# Editing an antibody against a tail assembly protein

The target is a tail assembly protein: MTDNNQLIVIQQDMRALHYCSRGVREWFRLHELDYGKFLQEGIPAETLLATGDAMAQAVVEVARGRIK

The starting binder is an antibody Fv: VH: QVQLLESGGKLVKPGGSLRLSCAASGFNSSDDDMIWIRQAPGKGLEWISYIDPIGSLKIYADSLMGRFTISRDNAKNSLYLQMNSLRTEDTAVYYCARVNPTVEKEGRVIDYLDHWGQGTLVTVSS VL: DIVMTQSPLSLPVTPGEPASISCRSSQSVPEFFGFTFLEWYLQKPGQSPQLLIYLVSNRASGVPDRFSGSGSGTDFTLKISRVEAEDAGVYYCMQILDDKYTFGGGTKVEIK

This is the structural model for those sequences.
């Protein structure tokens, strides 16, 4: 069972949307998020959704589809 | 201060193999994307390969046809390029680079990773 | 495959005069999280390339304000308002798409 608090977004989800890794890394830096930890462990969807960013919301939707 | 130093370039015969190294200093290599770029004599710049900070994603120029392998050893702060089945058209100066933007607190960028090493020459000739 | 076409291939200029270099991408250069990864590099004779402009229009540290970048979509321009002798070299544009890096063919700026 997963919900938004337990859903982990991983690099594969970003790649599915063809997001440029350099762009994702810069976005993480601007939001004071740990990109290295994201590569190792992923990041909670709640953390990404808290940014309010449409591109972050899109990747969370990809992650939801992956878990089904 | 970021510094990059390539090594391992030499004369090799066609069909041979060679491993290039790039020693990095002044940064935690586990935080950075790294790339290899080459420049044939008198020619322009050609991207070769990309590796993410932990080595989980590696991407190559299609023109290499699977002959080269990028790798990194973050404990040694080093980047590598294994080159196999070398051809005369692989003759070039090979550069490693760390290419990431940094934004200072006033919004100006002051520490972009635009350092390229001095390059190492690979010559593939009979 | 992405092709970056630069023009002119060679640009002789008189010191103090302006210069303009064009870079055209075979596909539109997209934005990712508000970032457009279009960069300009200068390779001076006998040196490694150095970054001039990142994200279309931002000057790298230490780059004089006579350099400016602009453009969007498929068409990008580097301008030098008053060329100096130290500006001689080969200028390359570069884009990043799907973590693939594509350089233009280069524009050689020569001081007359």
């Amino acid at each position: 069972m997963t919900d938004n608090n337990q859903l982990i977004v991983i690099q594969q989800d970003m790649r599915a949307l063809h997001y440029c890794s350099r762009g994702v890394r810069e976005w993480f830096r601007l939001h004071e998020l740990d990109y290295g930890k994201f590569l190792q462990e992923g990041i909670p969807a709640e953390t990404l959704l808290a940014t309010g960013d449409a591109m972050a919301q899109a990747v969370v939707e990809v992650a939801r589809g992956r878990i089904k | 201060q970021v510094q990059l130093l390539e090594s391992g370039g030499k004369l090799v015969k066609p069909g041979g193999s060679l491993r290039l190294s790039c020693a990095a200093s002044g940064f935690n290599s586990s935080d950075d994307d790294m790339i290899w770029i080459r420049q044939a004599p008198g020619k322009g710049l050609e991207w070769i390969s990309y590796i993410d900070p932990i080595g989980s994603l590696k991407i190559y120029a299609d023109s290499l046809m699977g002959r080269f392998t990028i790798s990194r050893d973050n404990a040694k702060n080093s980047l590598y390029l294994q080159m196999n089945s070398l051809r005369t058209e692989d003759t070039a100066v090979y550069y490693c680079a760390r290419v990431n933007p940094t934004v200072e607190k006033e919004g100006r960028v002051i520490d972009y990773l635009d350092h390229w090493g001095q390059g190492t020459l690979v010559t593939v000739s009979s | 495959d992405i092709v970056m076409t630069q023009s002119p291939l060679s640009l002789p200029v008189t010191p103090g005069e302006p210069a303009s270099i064009s870079c055209r991408s075979s596909q539109s250069v997209p934005e990712f999280f508000g970032f457009t990864f279009l960069e300009w590099y200068l390779q001076k004779p006998g040196q490694s390339p150095q970054l001039l402009i990142y994200l279309v229009s931002n000057r790298a540290s230490g780059v004089p304000d006579r350099f400016s970048g602009s453009g969007s979509g498929t068409d990008f321009t580097l301008k030098i308002s008053r060329v100096e002798a130290e500006d001689a070299g080969v200028y390359y544009c570069m884009q990043i798409l799907d973590d693939k890096y594509t350089f233009g063919g280069g524009t050689k700026v020569e001081i007359k």

The site is largely helical. Target R15, R22, R25 and R29 offer positive charge, while Y19, V24, W27 and M55 offer a hydrophobic surface. Numbering runs sequentially along each chain, without an antibody scheme. All structures and outcomes here are computed predictions, untested by experiment. Each round edits the best design so far, called the reference.

## Heavy-chain V99->W

V99, in CDR-H3, makes a backbone hydrogen bond to target R22. Will the target be bound less tightly with tryptophan here?

No, more tightly, by prediction, and this becomes the reference. W99 rests against R22 in place of that bond, and its broad ring plausibly suits arginine's flat charged group.

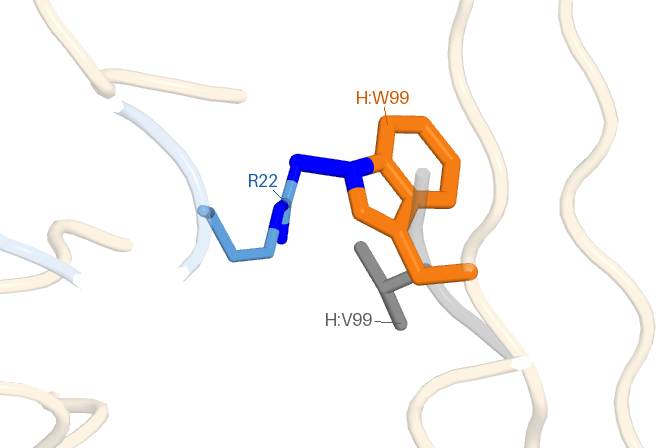
Heavy-chain V99->W beside target R22, with the old side chain gray, the new orange and the target blue. Here and below, any dashes link polar atoms that lie close in one sampled model; the description keeps to bonds found in a majority of the models.

## Light-chain F37->Y

F37, in CDR-L1, lies against target C20, R22 and G23. Might tyrosine be expected to bind more poorly?

No; binding should be similar, so the reference stands. Y37 keeps those contacts and hydrogen-bonds to the G23 backbone, perhaps only repaying the cost of taking its hydroxyl out of water.

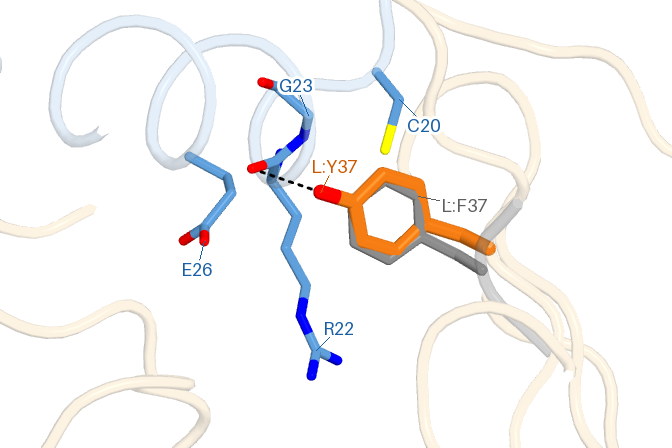
Light-chain F37->Y with target C20, R22, G23 and E26.

## Heavy-chain S56->D + W99->V + R108->K

S56 hydrogen-bonds to target Q11, W99 meets R22, and R108 grazes R29 and E32. What happens to binding if all three change?

Predicted binding stays put, as does the reference. D56 and V99 only brush their partners, and K108 has no steady contact. Losing tryptophan costs nothing evident here, so the other edits may compensate.

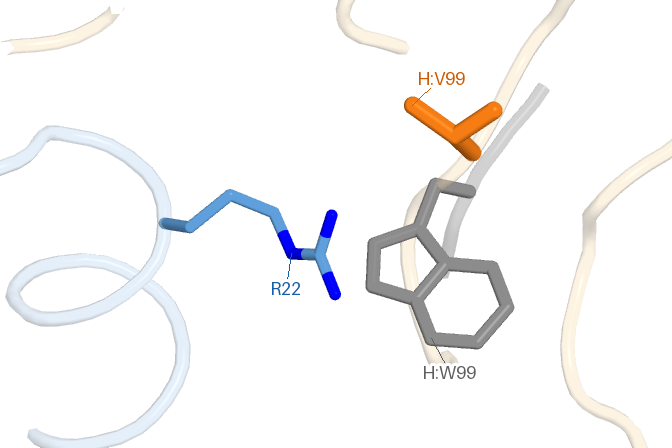
Heavy-chain W99->V beside target R22.

## Light-chain F32->N

F32, in CDR-L1, touches target Y19 and C20. Can anyone say whether asparagine improves affinity?

No, computed affinity is steady, and the edit is dropped. N32 lies against C20 and hydrogen-bonds to its backbone, possibly making up for the lost ring.

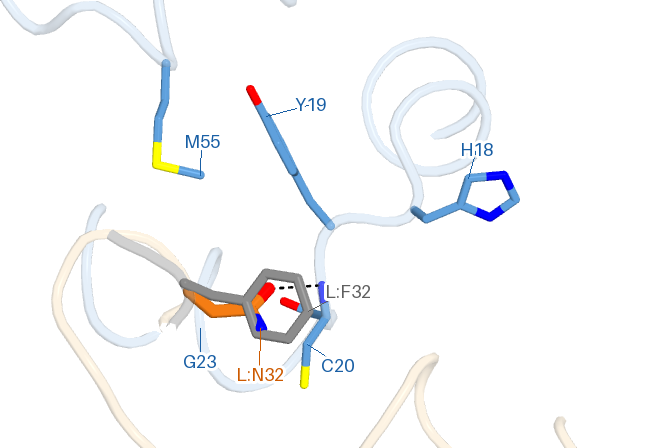
Light-chain F32->N near target Y19, C20 and M55.

## Heavy-chain E106->D + Y112->V + light-chain F37->Y

In CDR-H3, E106 has no steady contact and Y112 grazes target R22; light-chain F37 covers C20, R22 and G23. Does this combination leave binding unchanged?

No, predicted binding goes up, and all three edits are kept. Y37 again bonds to the G23 backbone. Target R22 trades its salt bridge with light-chain E39 for bridges with heavy-chain D33 and D111, which may explain the gain. Since Y37 alone changes little, the heavy-chain edits probably contribute.

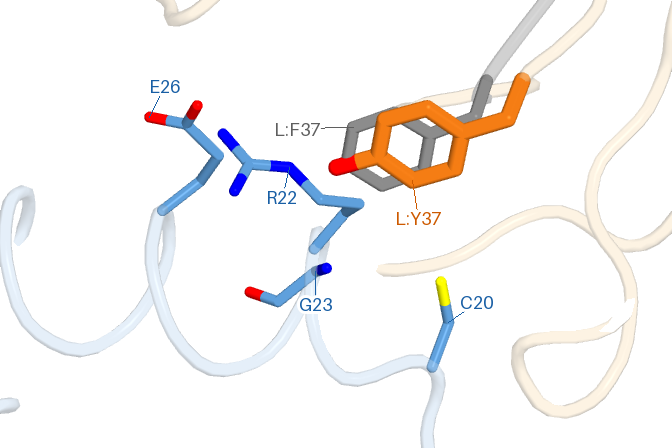
Light-chain F37->Y amid target C20, R22, G23 and E26.

## Heavy-chain D33->Y + V109->T + light-chain F32->Y

D33, in CDR-H1, forms salt bridges with target R22 and R25. V109 touches R29 and makes a backbone hydrogen bond to it, while F32 meets Y19 and M55. Will the target be held less tightly?

Yes, less tightly in the model, so the reference stays. Y33 contacts target S21, R25 and Y35, T109 keeps only the packing, and Y32 meets C20. Removing a charge between two arginines is a likely cost, though no edit is isolated.

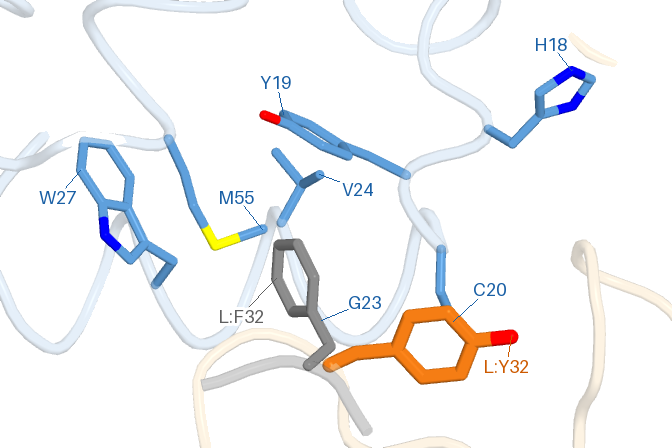
Light-chain F32->Y near target Y19, C20, W27 and M55.

## Heavy-chain W99->L + light-chain F32->L + D98->G

W99 rests on target R22 and F32 on Y19 and M55, while D98, in CDR-L3, pairs with R15. Might this variant bind more poorly?

Yes, poorer binding is expected, and it is set aside. The pose shifts, both leucines scarcely reach the target, and G98 makes a backbone hydrogen bond to target H18. Losing two rings and a salt bridge may unseat the antibody.

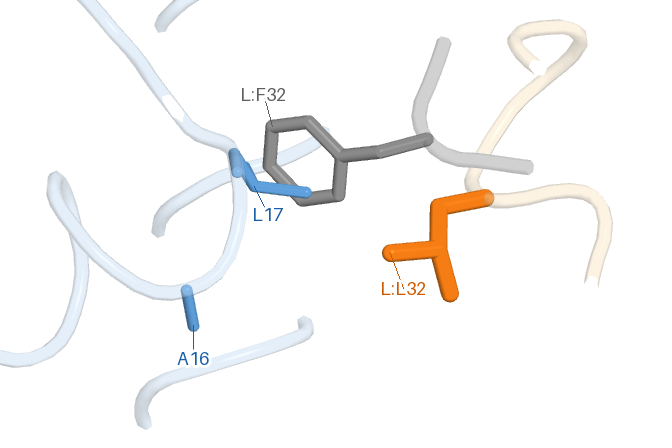
Light-chain F32->L near target A16 and L17, with the old binder laid onto the new pose.

## Heavy-chain Y50->H + P53->H + light-chain F33->G

In CDR-H2, Y50 skims target S21 and P53 sits against L39; light-chain F33 covers W27 and M55. Suppose all three are replaced: what happens to binding?

Predicted binding decreases sharply, and the reference holds. The new residues make only glancing contacts, and heavy-chain D52 and S56 lose their hydrogen bonds to target Q11. Stripping a ring from the hydrophobic patch and disturbing CDR-H2 could both contribute.

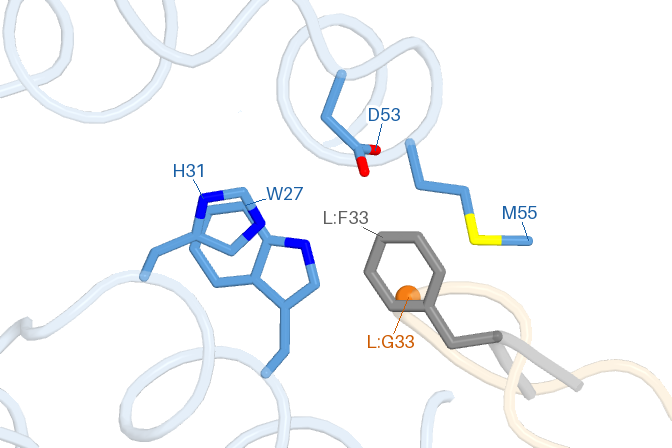
Light-chain F33->G with target W27, H31, D53 and M55.

## Heavy-chain D114->E

D114, in CDR-H3, has no steady target contact. Could you tell me whether a longer acid improves affinity?

Yes, modelled affinity improves, and E114 enters the reference. It has no steady contact either. Light-chain D99 gains packing on target C20 as Y37 loses it, and heavy-chain V109 loses its bond to R29. These shifts do not explain the gain.

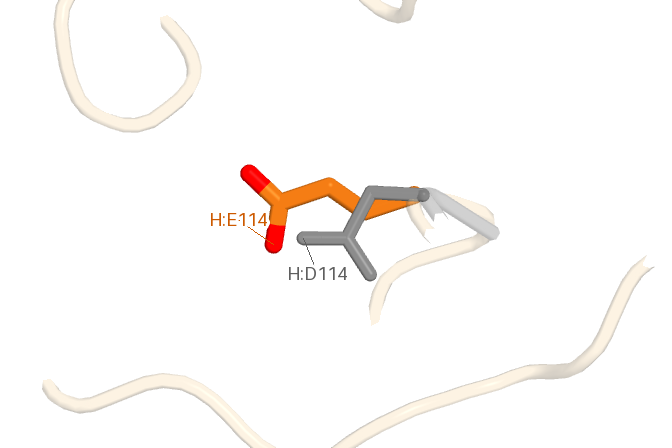
Heavy-chain D114->E, with no target residue close enough to draw.

## Light-chain Y101->W

Y101, in CDR-L3, only brushes target R22. Does a larger ring leave binding unchanged?

No, predicted binding goes far down, and tyrosine stays. W101 has no steady contact, and target R22 exchanges its bridges with heavy-chain D33 and D111 for one with light-chain E39. The extra bulk may disturb the arginine's surroundings.

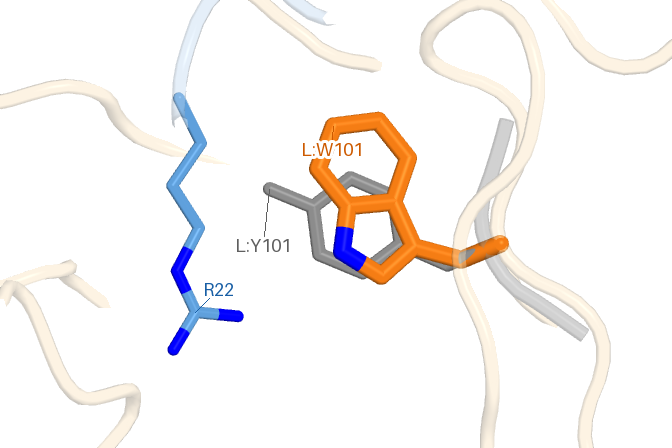
Light-chain Y101->W beside target R22.

## Light-chain I96->V

I96, also in CDR-L3, lightly touches target C20 and R22. Will the target be bound less tightly with one carbon fewer?

Yes, less tightly, by prediction, so isoleucine remains. V96 grazes only C20, and light-chain D98 loses its hold on target H18. Isoleucine may help position the loop.

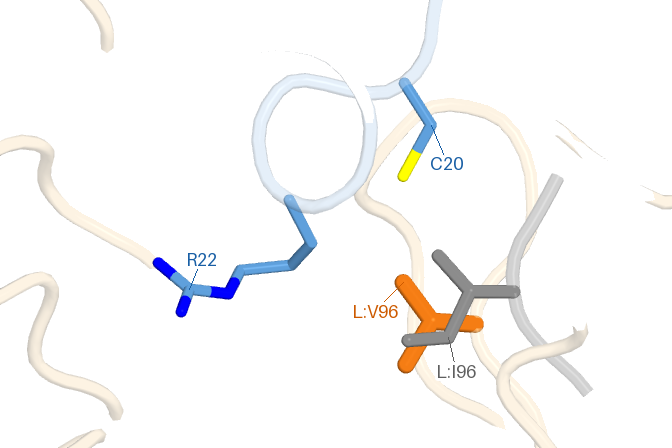
Light-chain I96->V with target C20 and R22.

## Heavy-chain I110->Q + light-chain D98->V + D99->E

I110, in CDR-H3, lies against target E26. Both aspartates pair with target R15; D98 also holds H18, and D99 holds C20 and S21. Might we expect poorer binding?

Yes, far poorer binding is expected, and nothing is kept. Q110 skims E26 and R29, V98 rests on H18, and E99 retains the hydrogen bonds to S21. Both bridges to R15 vanish, a plausible cost, even though glutamate preserves a negative charge.

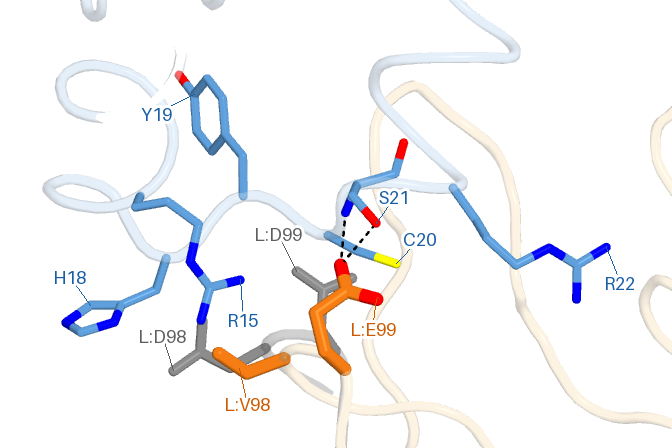
Light-chain D98->V + D99->E near target R15, H18, C20 and S21.

## Heavy-chain I110->K

I110 touches the acidic target E26. If lysine takes its place, what happens to binding?

Computed binding decreases greatly, leaving the reference in place. K110 finds no steady partner, and heavy-chain D33 and D111 lose their bridges to target R22. Lost packing, or positive charge near so many arginines, may rearrange the loop.

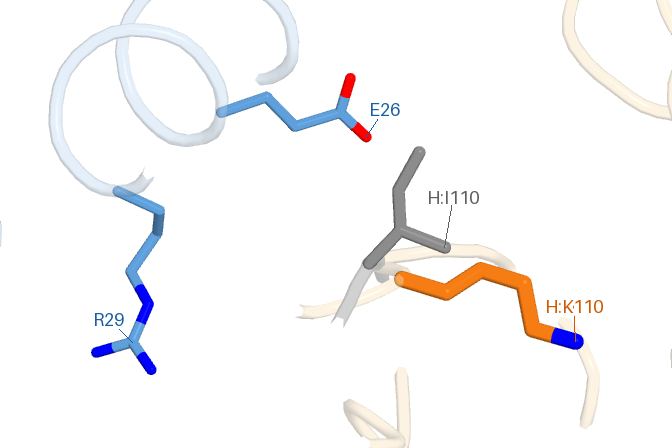
Heavy-chain I110->K with target E26 and R29.

## Heavy-chain L57->T + I110->H + light-chain Y101->Q

L57, in CDR-H2, contacts target Q11 and R15, I110 meets E26, and Y101 grazes R22. Would you say these polar replacements improve affinity?

No, predicted affinity drops, and they are discarded. T57 keeps only R15, H110 brushes E26 and R29, and Q101 has no steady contact. Thinner packing may be responsible, although light-chain Y37 gains contact with E26.

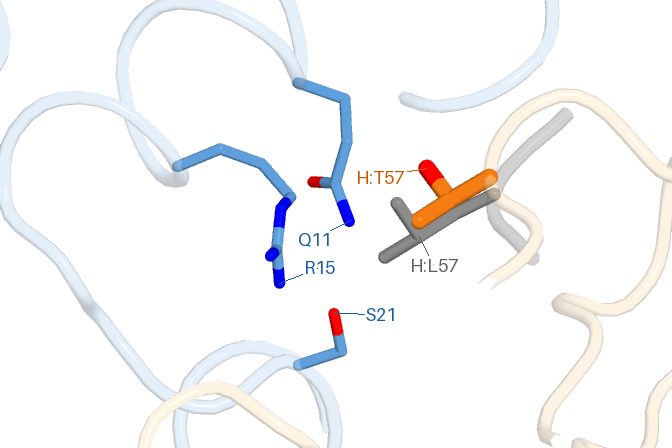
Heavy-chain L57->T with target Q11, R15 and S21.

## Heavy-chain D33->W + V109->Q + I110->W

D33 bridges target R22 and R25, V109 touches R29, and I110 touches E26. Do larger side chains leave binding unchanged?

No, modelled binding falls steeply, and the reference stands. W33 lies against target S21, R25 and Y35, Q109 adds a backbone hydrogen bond to R29, and W110 still meets E26. Packing apparently cannot replace the lost D33 bridges and the one from heavy-chain D111 to R22.

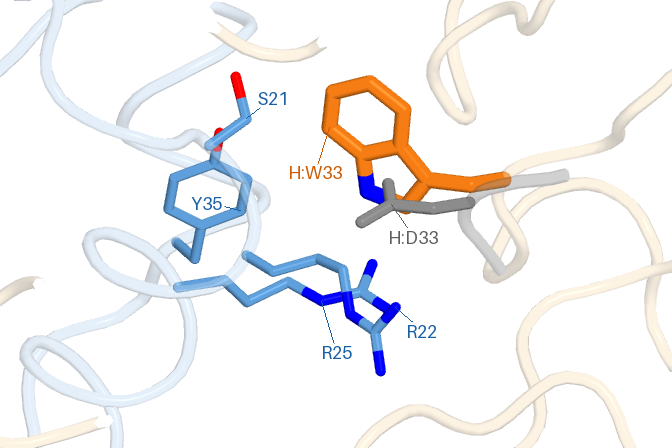
Heavy-chain D33->W with target S21, R22, R25 and Y35.

## Heavy-chain D33->E + P53->S + light-chain Y101->W

D33 pairs with target R22 and R25, P53 sits against L39, and Y101 skims R22. Will the target be bound less tightly after these edits?

Yes, less tightly in the prediction, so none is kept. E33 bridges only R22, while S53 and W101 just graze L39 and R22, respectively. The loss is milder than with W101 alone, so E33 and S53 cannot be assumed harmful; keeping a bridge to R22 may soften it.

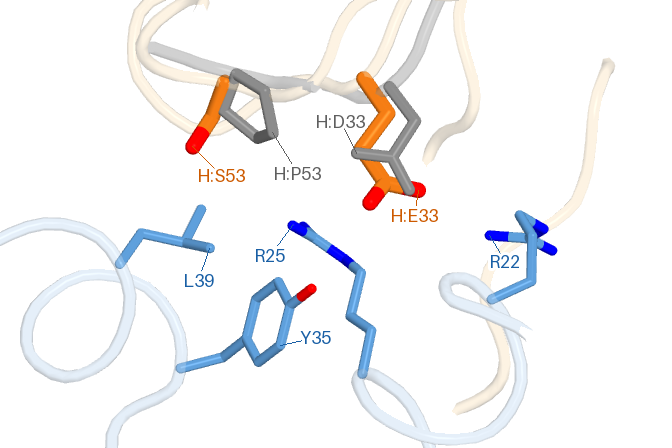
Heavy-chain D33->E + P53->S with target R22, R25, Y35 and L39.

## Heavy-chain V99->W + E106->D + Y112->V + D114->E + light-chain F37->Y

The best design overall carries these edits: VH: QVQLLESGGKLVKPGGSLRLSCAASGFNSSDDDMIWIRQAPGKGLEWISYIDPIGSLKIYADSLMGRFTISRDNAKNSLYLQMNSLRTEDTAVYYCARWNPTVEKDGRVIDVLEHWGQGTLVTVSS VL: DIVMTQSPLSLPVTPGEPASISCRSSQSVPEFFGFTYLEWYLQKPGQSPQLLIYLVSNRASGVPDRFSGSGSGTDFTLKISRVEAEDAGVYYCMQILDDKYTFGGGTKVEIK

It is predicted to bind far better than the start, with moderate confidence in the modelled interface.

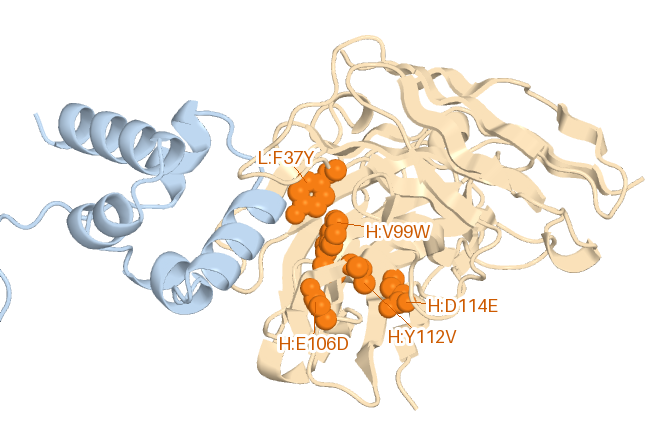
The final complex, target pale blue and binder pale orange, with changed side chains as orange spheres.

What, then, does this target want? The predictions favor well-placed acids facing its arginines: heavy-chain D33 and D111 at R22 and R25, with D111 also reaching R29, and light-chain D98 and D99 at R15. In the variants tried, glutamate at heavy-chain 33 or light-chain 99 keeps only some of aspartate's contacts.

Around those charges, they favor hydrophobic packing: light-chain F33 on the target's W27 and M55 patch, heavy-chain W99 on R22, and heavy-chain I110 on E26. Heavy-chain P53 and L57 also pack in the best design, though neither is tested alone. Light-chain position 32 tolerates asparagine, and 37 takes phenylalanine or tyrosine.

The predictions argue against swapping the bridging acids for neutral residues, placing lysine at heavy-chain 110, shortening light-chain I96 or enlarging light-chain Y101. Those two light-chain residues hardly touch the target, yet a single edit at either weakens predicted binding.